Scientist: The target is a ribosomal protein eL8/eL30/eS12/Gadd45 domain-containing protein.

Target sequence: MAPQKKTKKDANSINSKLALVMKSGKVTLGYKSTLKSLRSGKAKLIIIAGNTPPLRKSELEYYSMLSKAPIHHFSGNNIELGTACGKLFRCSTMAILDAGDSDILSDQQA

Starting minibinder: MSEEEREFEELLAELPPSMQPLVRERFTDPEDRRELLRKLRAFRKRNPDFIREFQEREAAEAAQ

A model of the two together, with the target as the first chain:
Amino acid sequence: MAPQKKTKKDANSINSKLALVMKSGKVTLGYKSTLKSLRSGKAKLIIIAGNTPPLRKSELEYYSMLSKAPIHHFSGNNIELGTACGKLFRCSTMAILDAGDSDILSDQQA
Amino acid sequence: MSEEEREFEELLAELPPSMQPLVRERFTDPEDRRELLRKLRAFRKRNPDFIREFQEREAAEAAQ
């Protein structure tokens, strides 16, 4: 089906930027770690997998507003987000603490 | 104090104590404060008991 090719092409921008953050920047993976980074003000961007439960989305939205850390709603599920981070485990929620050489933060909506 | 400033302070008082200094520091621009107030009001309307539940969870994590 043609839609799979489109997701690969779009992934060049977000997945490539994530890969660069993983190499040159600093992230935290996991829901509780992400909340902690938001509470301390270290999170710069939150990425939420498409299958994240609504209660967790609401909690993350609340912290995001308070920390000025925008949310990127990743189009894939928690397996795909984990793979995008170069991990062999699922990742439903993550925070970017330092973008390093990546411009992932500048691509986010104001 | 203006009405917007009073509303901002009232919303701040409802936040988790750990978040209050961060929000004061990062929302000094009046436009940012207005946007936050609007977003928080909409969020609270969608999630009426969220703040209480959130404060309880934060307190439990701090006790660990």
């Amino acid at each position: 089906m043609a839609p799979q090719k489109k997701t690969k092409k779009d992934a060049n921008s977000i997945n490539s930027k994530l890969a660069l953050v993983m190499k040159s920047g600093k992230v935290t993976l996991g829901y509780k770690s992400t909340l902690k980074s938001l509470r301390s003000g270290k999170a710069k961007l939150i990425i939420i997998a498409g299958n994240t439960p609504p209660l967790r989305k609401s909690e993350l939205e609340y912290y995001s507003m308070l920390s000025k850390a925008p949310i990127h709603h990743f189009s894939g599920n928690n397996i795909e987000l984990g793979t995008a981070c170069g991990k062999l485990f699922r990742c439903s929620t993550m925070a970017i603490l330092d973008a390093g050489d990546s411009d992932i933060l500048s691509d986010q909506q104001a | 104090m203006s009405e917007e400033e009073r509303e901002f302070e009232e919303l701040l008082a409802e936040l988790p104590p750990s978040m209050q200094p961060l929000v004061r520091e990062r929302f000094t621009d009046p436009e940012d404060r207005r946007e936050l107030l609007r977003k928080l009001r909409a969020f609270r309307k969608r999630n009426p008991d969220f703040i209480r539940e959130f404060q309880e969870r934060e307190a439990a994590e701090a006790a660990q």

Colleague: All structures and binding outcomes here are computed predictions, with no experimental measurements behind them.

Scientist: Would you keep or drop the binder mutation Asp32Glu?

Colleague: Either way, predicted binding hardly shifts. The longer acid in helix 3 keeps the salt bridge to target Lys68, though it stops packing against it. Asp32 stays.

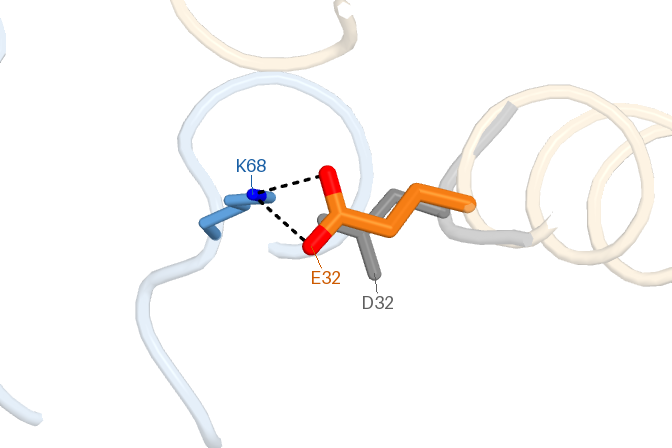
Asp32Glu beside target Lys68, with the old side chain gray, the new one orange and the target blue. Here and below, any dashes link polar atoms that lie close in one sampled model; the text counts only contacts that most of the models share.

Scientist: Is a mutant with Met19Asn, Phe27Thr and Phe43His at least as good as the start?

Colleague: No, it is predicted to fall far short. Originally, Met19 and Phe27 both cover target Leu66, while Phe43 lies against target Ser58, Glu61, Tyr62 and Met65. Polar replacements probably weaken this hydrophobic cover, but the mutant cannot be placed reliably.

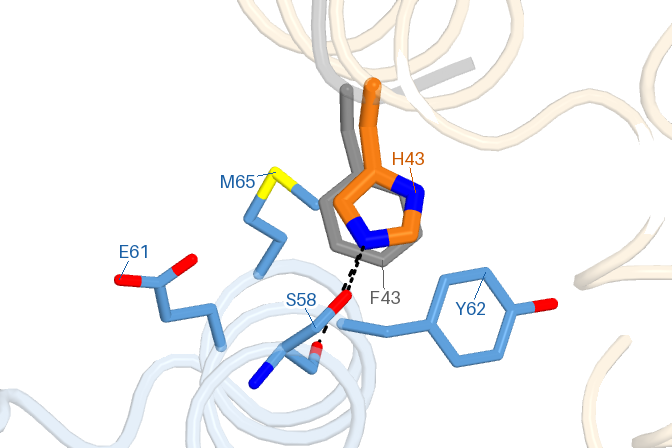
Phe43His with target Ser58, Glu61, Tyr62 and Met65.

Scientist: With Leu22Phe, Phe27Tyr and Asp49Gly, does the binder hold on any differently?

Colleague: Not really, by the predictions. Phe22 in helix 2 adds contact with target Arg39 and Ser40. In the following loop, Tyr27 trades packing on target Leu66 for a hydrogen bond to the target's Met65 backbone. Position 49 stays unengaged, and nothing carries forward.

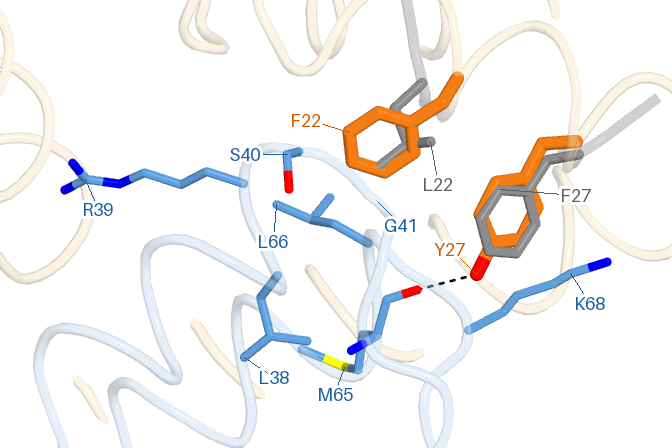
Leu22Phe and Phe27Tyr with target Arg39, Ser40, Gly41, Met65, Leu66 and Lys68.

Scientist: Do Val23Phe, Asn47Ile and Phe54Lys together help, hurt or do nothing?

Colleague: They hurt predicted binding badly, leaving no trustworthy bound arrangement. In the starting design, Val23 touches target Leu66, Asn47 hydrogen-bonds to target Ser58, and Phe54 rests on target Glu59, Tyr62 and Tyr63. Crowding, a lost hydrogen bond or lost aromatic packing could each contribute.

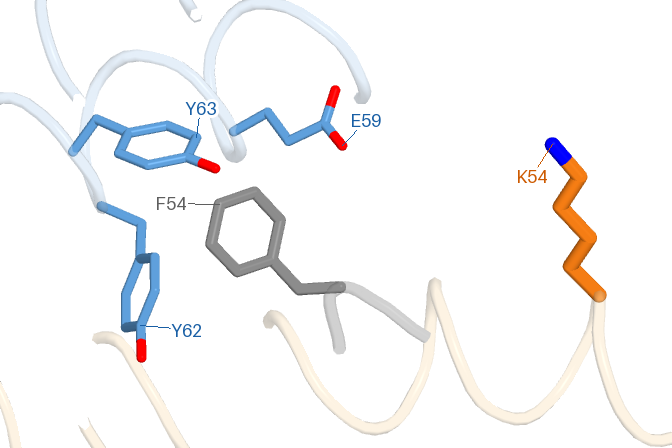
Phe54Lys overlaid on the earlier pose, with target Glu59, Tyr62 and Tyr63.

Scientist: How would you classify the effect on affinity of Met19Glu, Leu36Met and Leu40Lys?

Colleague: Neutral, as modelled. Glu19 leaves target Leu66 but gains a salt bridge to target Arg39 and a hydrogen bond to target Tyr63. In helix 3, Met36 only grazes target Met65, and Lys40 loses it. Gains may offset losses, and the starting design stays.

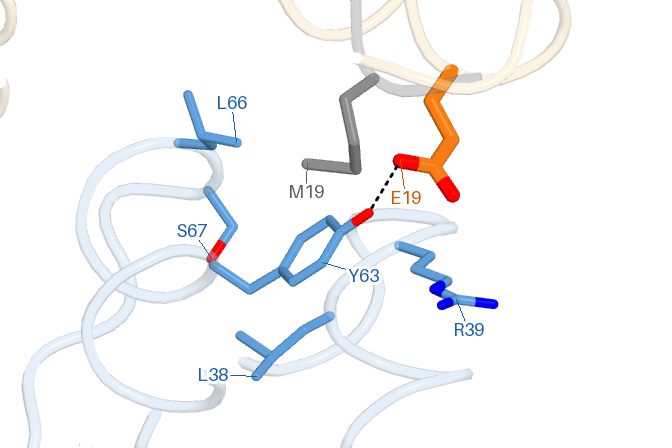
Met19Glu with target Arg39, Tyr63 and Leu66.

Scientist: Does combining Ser18Asp, Glu25Arg and Leu40Gln favor binding or disfavor it?

Colleague: It favors predicted binding, making this the best design so far. Where Ser18 in helix 2 only brushes target Arg39, Asp18 forms a salt bridge. Gln40 keeps target Tyr62 but loses Met65, and Arg25 has no stable partner. The new charge pair is a plausible cause, though no mutant isolates it.

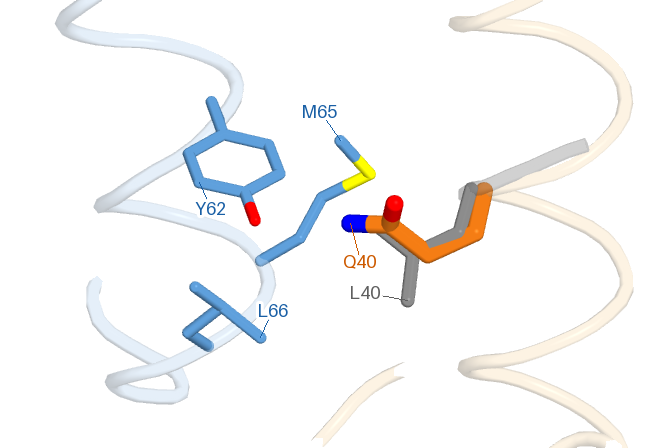
Leu40Gln with target Tyr62, Met65 and Leu66.

Scientist: On that design, would you keep or drop Met19His, Phe43Tyr and Phe54Glu?

Colleague: Drop them; predicted binding suffers greatly. Met19, Phe43 and Phe54 together cover the target's Tyr62 and Tyr63, and more polar groups may suit those rings poorly. The mutant's placement is too uncertain to reveal its contacts.

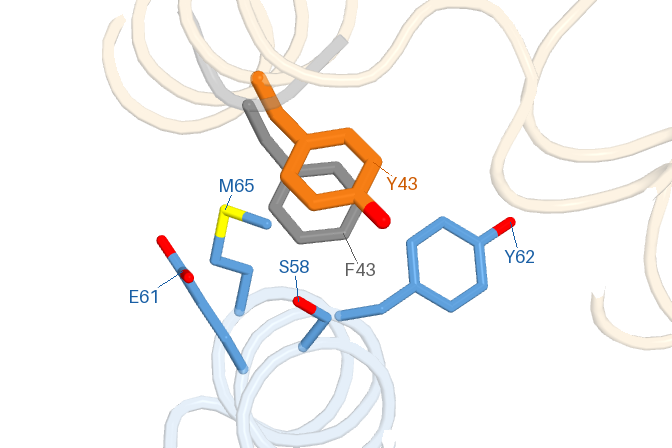
Phe43Tyr overlaid on the earlier pose, with target Ser58, Glu61, Tyr62 and Met65.

Scientist: Does a mutant with Val23Phe, Arg26Val and Asp32Ser measure up to the best design so far?

Colleague: No, its computed binding is far worse. Phe23 still meets target Leu66, but Val26 loses arginine's hydrogen bond to that residue's backbone and its packing on target Ser67. Ser32 gives up the salt bridge to target Lys68. Losing both polar links probably loosens this edge of the interface.

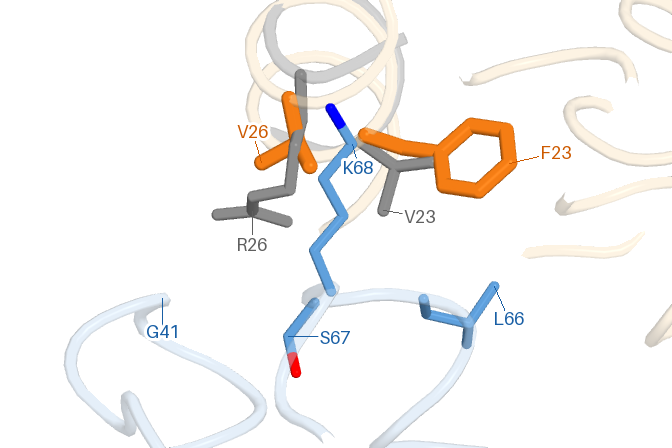
Arg26Val and Val23Phe with target Gly41, Leu66, Ser67 and Lys68.

Scientist: Does Met19Ile alone change the binder's hold?

Colleague: Not appreciably, in the prediction. The branched isoleucine still touches target Arg39 but no longer reaches Tyr63, which suggests that this particular contact is dispensable. Met19 stays.

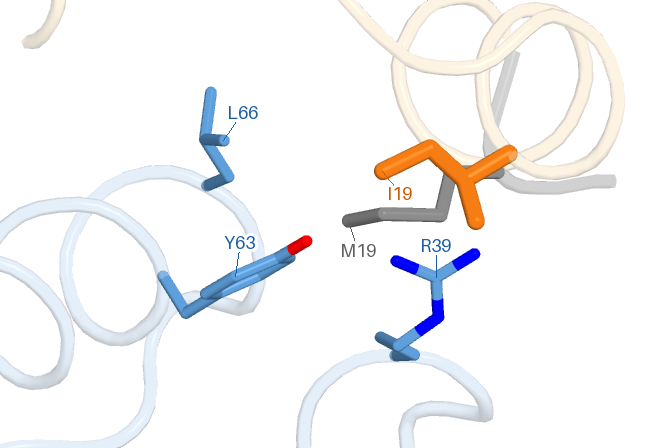
Met19Ile with target Arg39, Tyr63 and Leu66.

Scientist: How do you rate Leu11Glu, Phe43Val and Arg57His: helpful, harmful or neutral?

Colleague: Very harmful to predicted binding, with no dependable complex to inspect. Valine lacks the broad ring that Phe43 lays on target Tyr62 and Met65, and histidine is unlikely to replace Arg57's salt bridge to target Glu59. Glu11 puts charge where leucine skims target Tyr62 and Leu66. Any of these could matter.

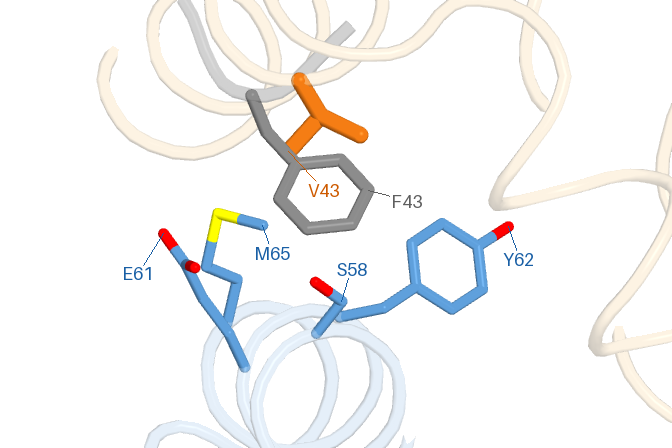
Phe43Val overlaid on the earlier pose, with target Ser58, Glu61, Tyr62 and Met65.

Scientist: Is the binder's Lys39Arg affinity-enhancing, affinity-reducing or neutral?

Colleague: It is predicted to be neutral. Both long, positive side chains reach from helix 3 to lie against target Met65, and arginine finds no extra partner. Lys39 stays.

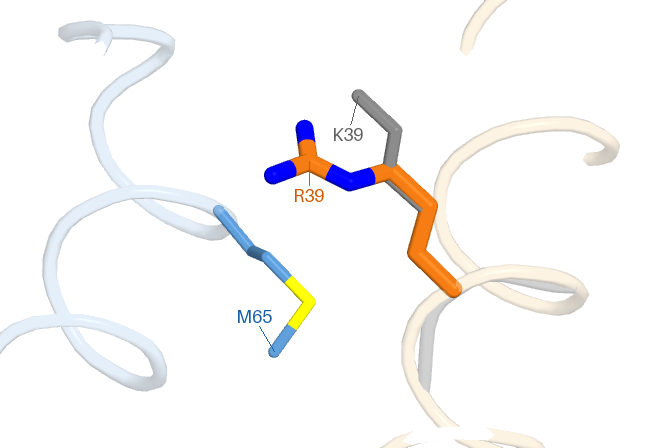
Lys39Arg with target Met65.

Scientist: Do Phe27Tyr, Lys39Trp and Asp49Glu work for binding or against it?

Colleague: For it, the predictions say, and all three carry forward. Trp39 spreads across target Glu61, Tyr62 and Met65, where lysine meets only Met65. Tyr27 hydrogen-bonds to the target's Met65 backbone while retaining Leu66 and Lys68. Glu49 makes no lasting contact here. Since Phe27Tyr also appears in an earlier neutral mutant, the broad tryptophan is a tempting explanation, but the credit belongs to the set.

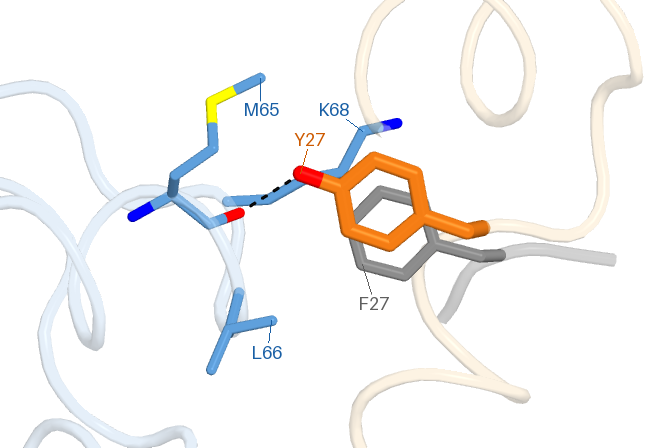
Phe27Tyr with target Met65, Leu66 and Lys68.

Scientist: Would you keep or drop Pro21Gly on top of that?

Colleague: Keep it; predicted binding improves, giving a new best design so far. Neither residue has a steady contact with the target, so contacts don't explain the gain. Removing a rigid proline may let helix 2 settle differently.

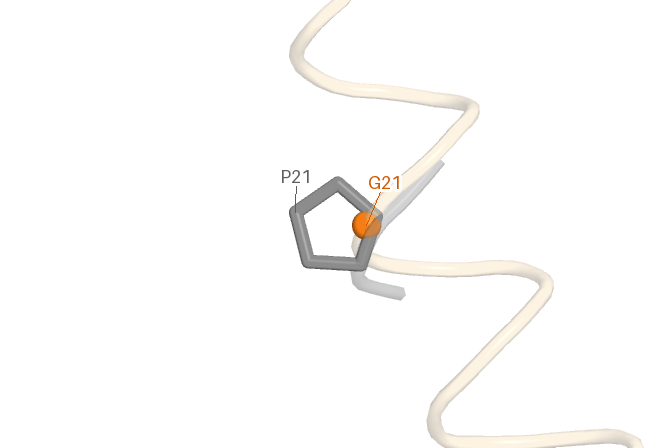
Pro21Gly, with no target residue near enough to draw.

Scientist: I need something at least that good. Do Leu15Ala, Pro16Ser and Trp39Tyr clear the bar?

Colleague: No, the mutant is predicted to fall short. In the binder's first loop, Ala15 scarcely reaches target Tyr62 and Leu66, which leucine packs against. Tyr39 also loses target Tyr62. New hydrogen bonds, from Ser16 to target Arg39 and from Tyr39 to target Glu61, apparently fail to compensate, even with added packing nearby.

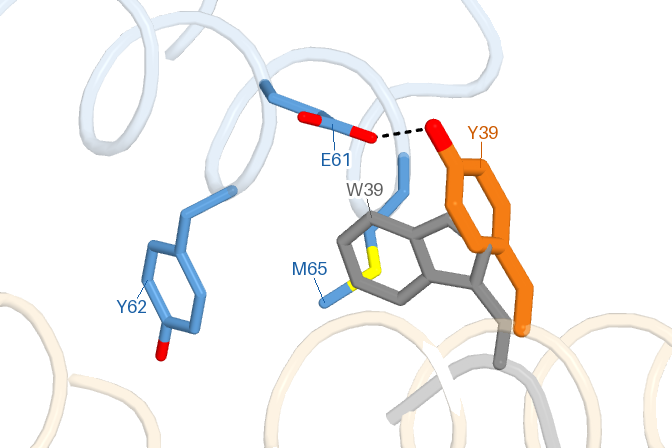
Trp39Tyr with target Glu61, Tyr62 and Met65.

Scientist: If we swap in Asp18Glu, Gln20Arg and Tyr27Thr, does the grip change?

Colleague: Yes, the modelled grip weakens sharply. Glu18 preserves the salt bridge to target Arg39, and position 20 remains without a partner. Thr27, however, loses tyrosine's hydrogen bond to the target's Met65 backbone and its packing on Leu66 and Lys68, making it the likeliest cause.

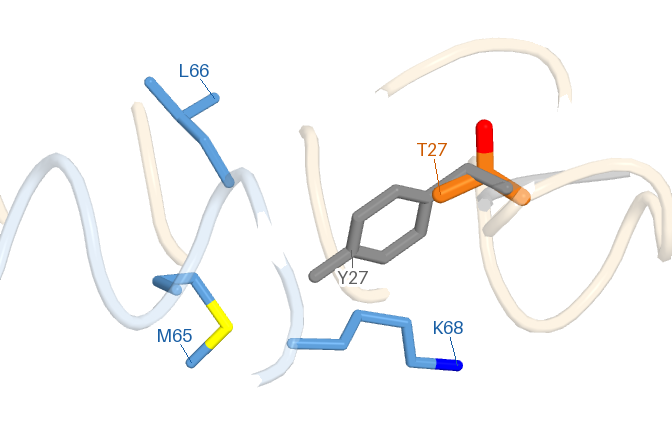
Tyr27Thr with target Met65, Leu66 and Lys68.

Scientist: Do Tyr27Thr, Glu49Gly and Phe50Tyr help or hurt?

Colleague: They hurt predicted binding severely. Thr27 only grazes target Lys68. In helix 4, Gly49 loses the contact that Glu49 now makes with target Leu55, while Tyr50 picks up Leu55 and leaves target Glu59 and Tyr62. A new salt bridge from binder Glu58 to target Arg39 does not rescue the mutant.

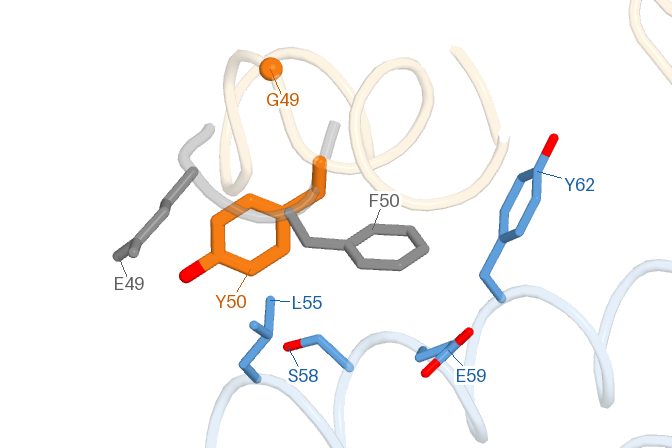
Phe50Tyr and Glu49Gly with target Leu55, Ser58, Glu59 and Tyr62.

Scientist: How would you classify Asp18Ser, Tyr27Leu and Phe50Tyr together?

Colleague: Strongly affinity-reducing, as computed. Ser18 loses the salt bridge to target Arg39. Leu27 keeps target Lys68 but loses Met65 and Leu66, and Tyr50 again leaves target Tyr62 for Leu55. With several parts of the interface disturbed, no single mutation can take the blame.

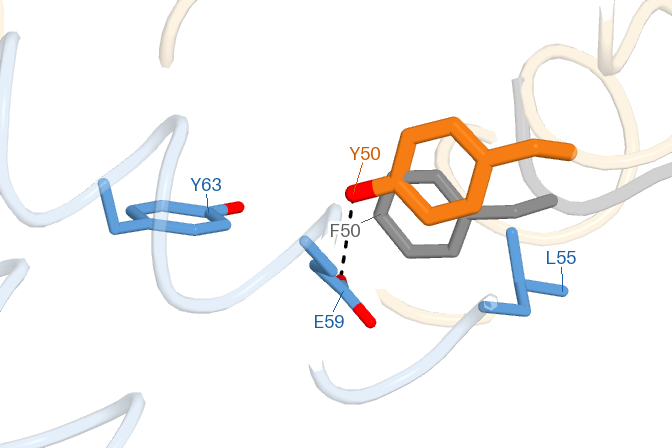
Phe50Tyr with target Leu55, Glu59 and Tyr63, the old binder overlaid on the new pose.

Scientist: Do Leu11Phe, Asp32Glu and Gln55Arg favor binding or disfavor it?

Colleague: Neither, it seems from the prediction. Phe11 in helix 1 gains packing on target Leu66, Glu32 again keeps the salt bridge to target Lys68 without the packing, and Arg55 finds no steady partner. None is adopted.

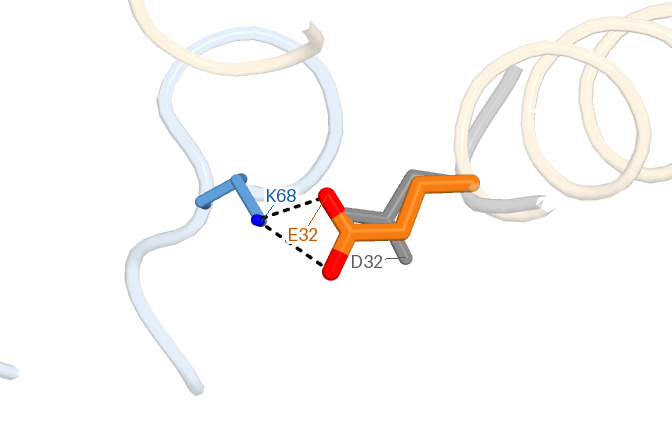
Asp32Glu with target Lys68.

Scientist: Which design comes out best overall?

Colleague: The one carrying Ser18Asp, Pro21Gly, Glu25Arg, Phe27Tyr, Lys39Trp, Leu40Gln and Asp49Glu. Its predicted binding is far better than the start's, and its interface is modelled with confidence.

Final sequence: MSEEEREFEELLAELPPDMQGLVRRRYTDPEDRRELLRWQRAFRKRNPEFIREFQEREAAEAAQ

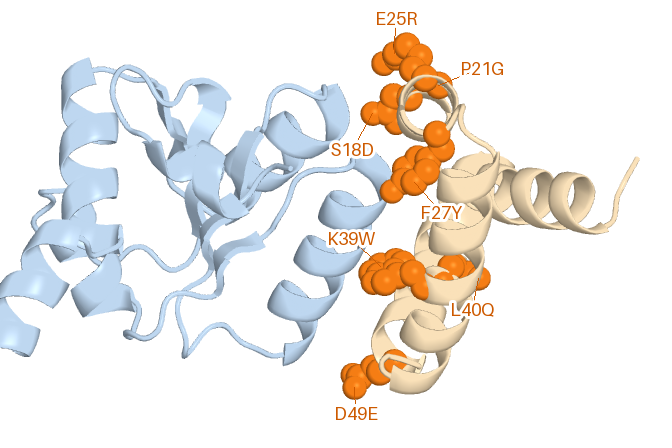
The final complex, with the target pale blue, the binder pale orange and side chains that differ from the start as orange spheres.

Scientist: So what does this target want from a binder?

Colleague: The predictions favor broad hydrophobic cover over the target helix bearing Tyr62, Tyr63, Met65 and Leu66. The binder supplies it with Leu15 and the rings of Trp39, Phe43, Phe50 and Phe54. They also favor an aromatic residue at binder position 27, where tyrosine can bond to the target's backbone.

Around that patch, they favor complementary polar groups: acids at binder positions 18 and 32 facing target Arg39 and Lys68, binder Arg57 facing target Glu59, and binder Arg26 reaching the target's backbone. Glycine is preferred to proline at binder position 21, while positions 19 and 40 tolerate some variety.

They disfavor replacing the ring at binder position 27, shortening Leu15 or Arg26, enlarging Val23, and making the phenylalanines smaller or more polar. Those warnings come from combined mutations, so each is less certain on its own.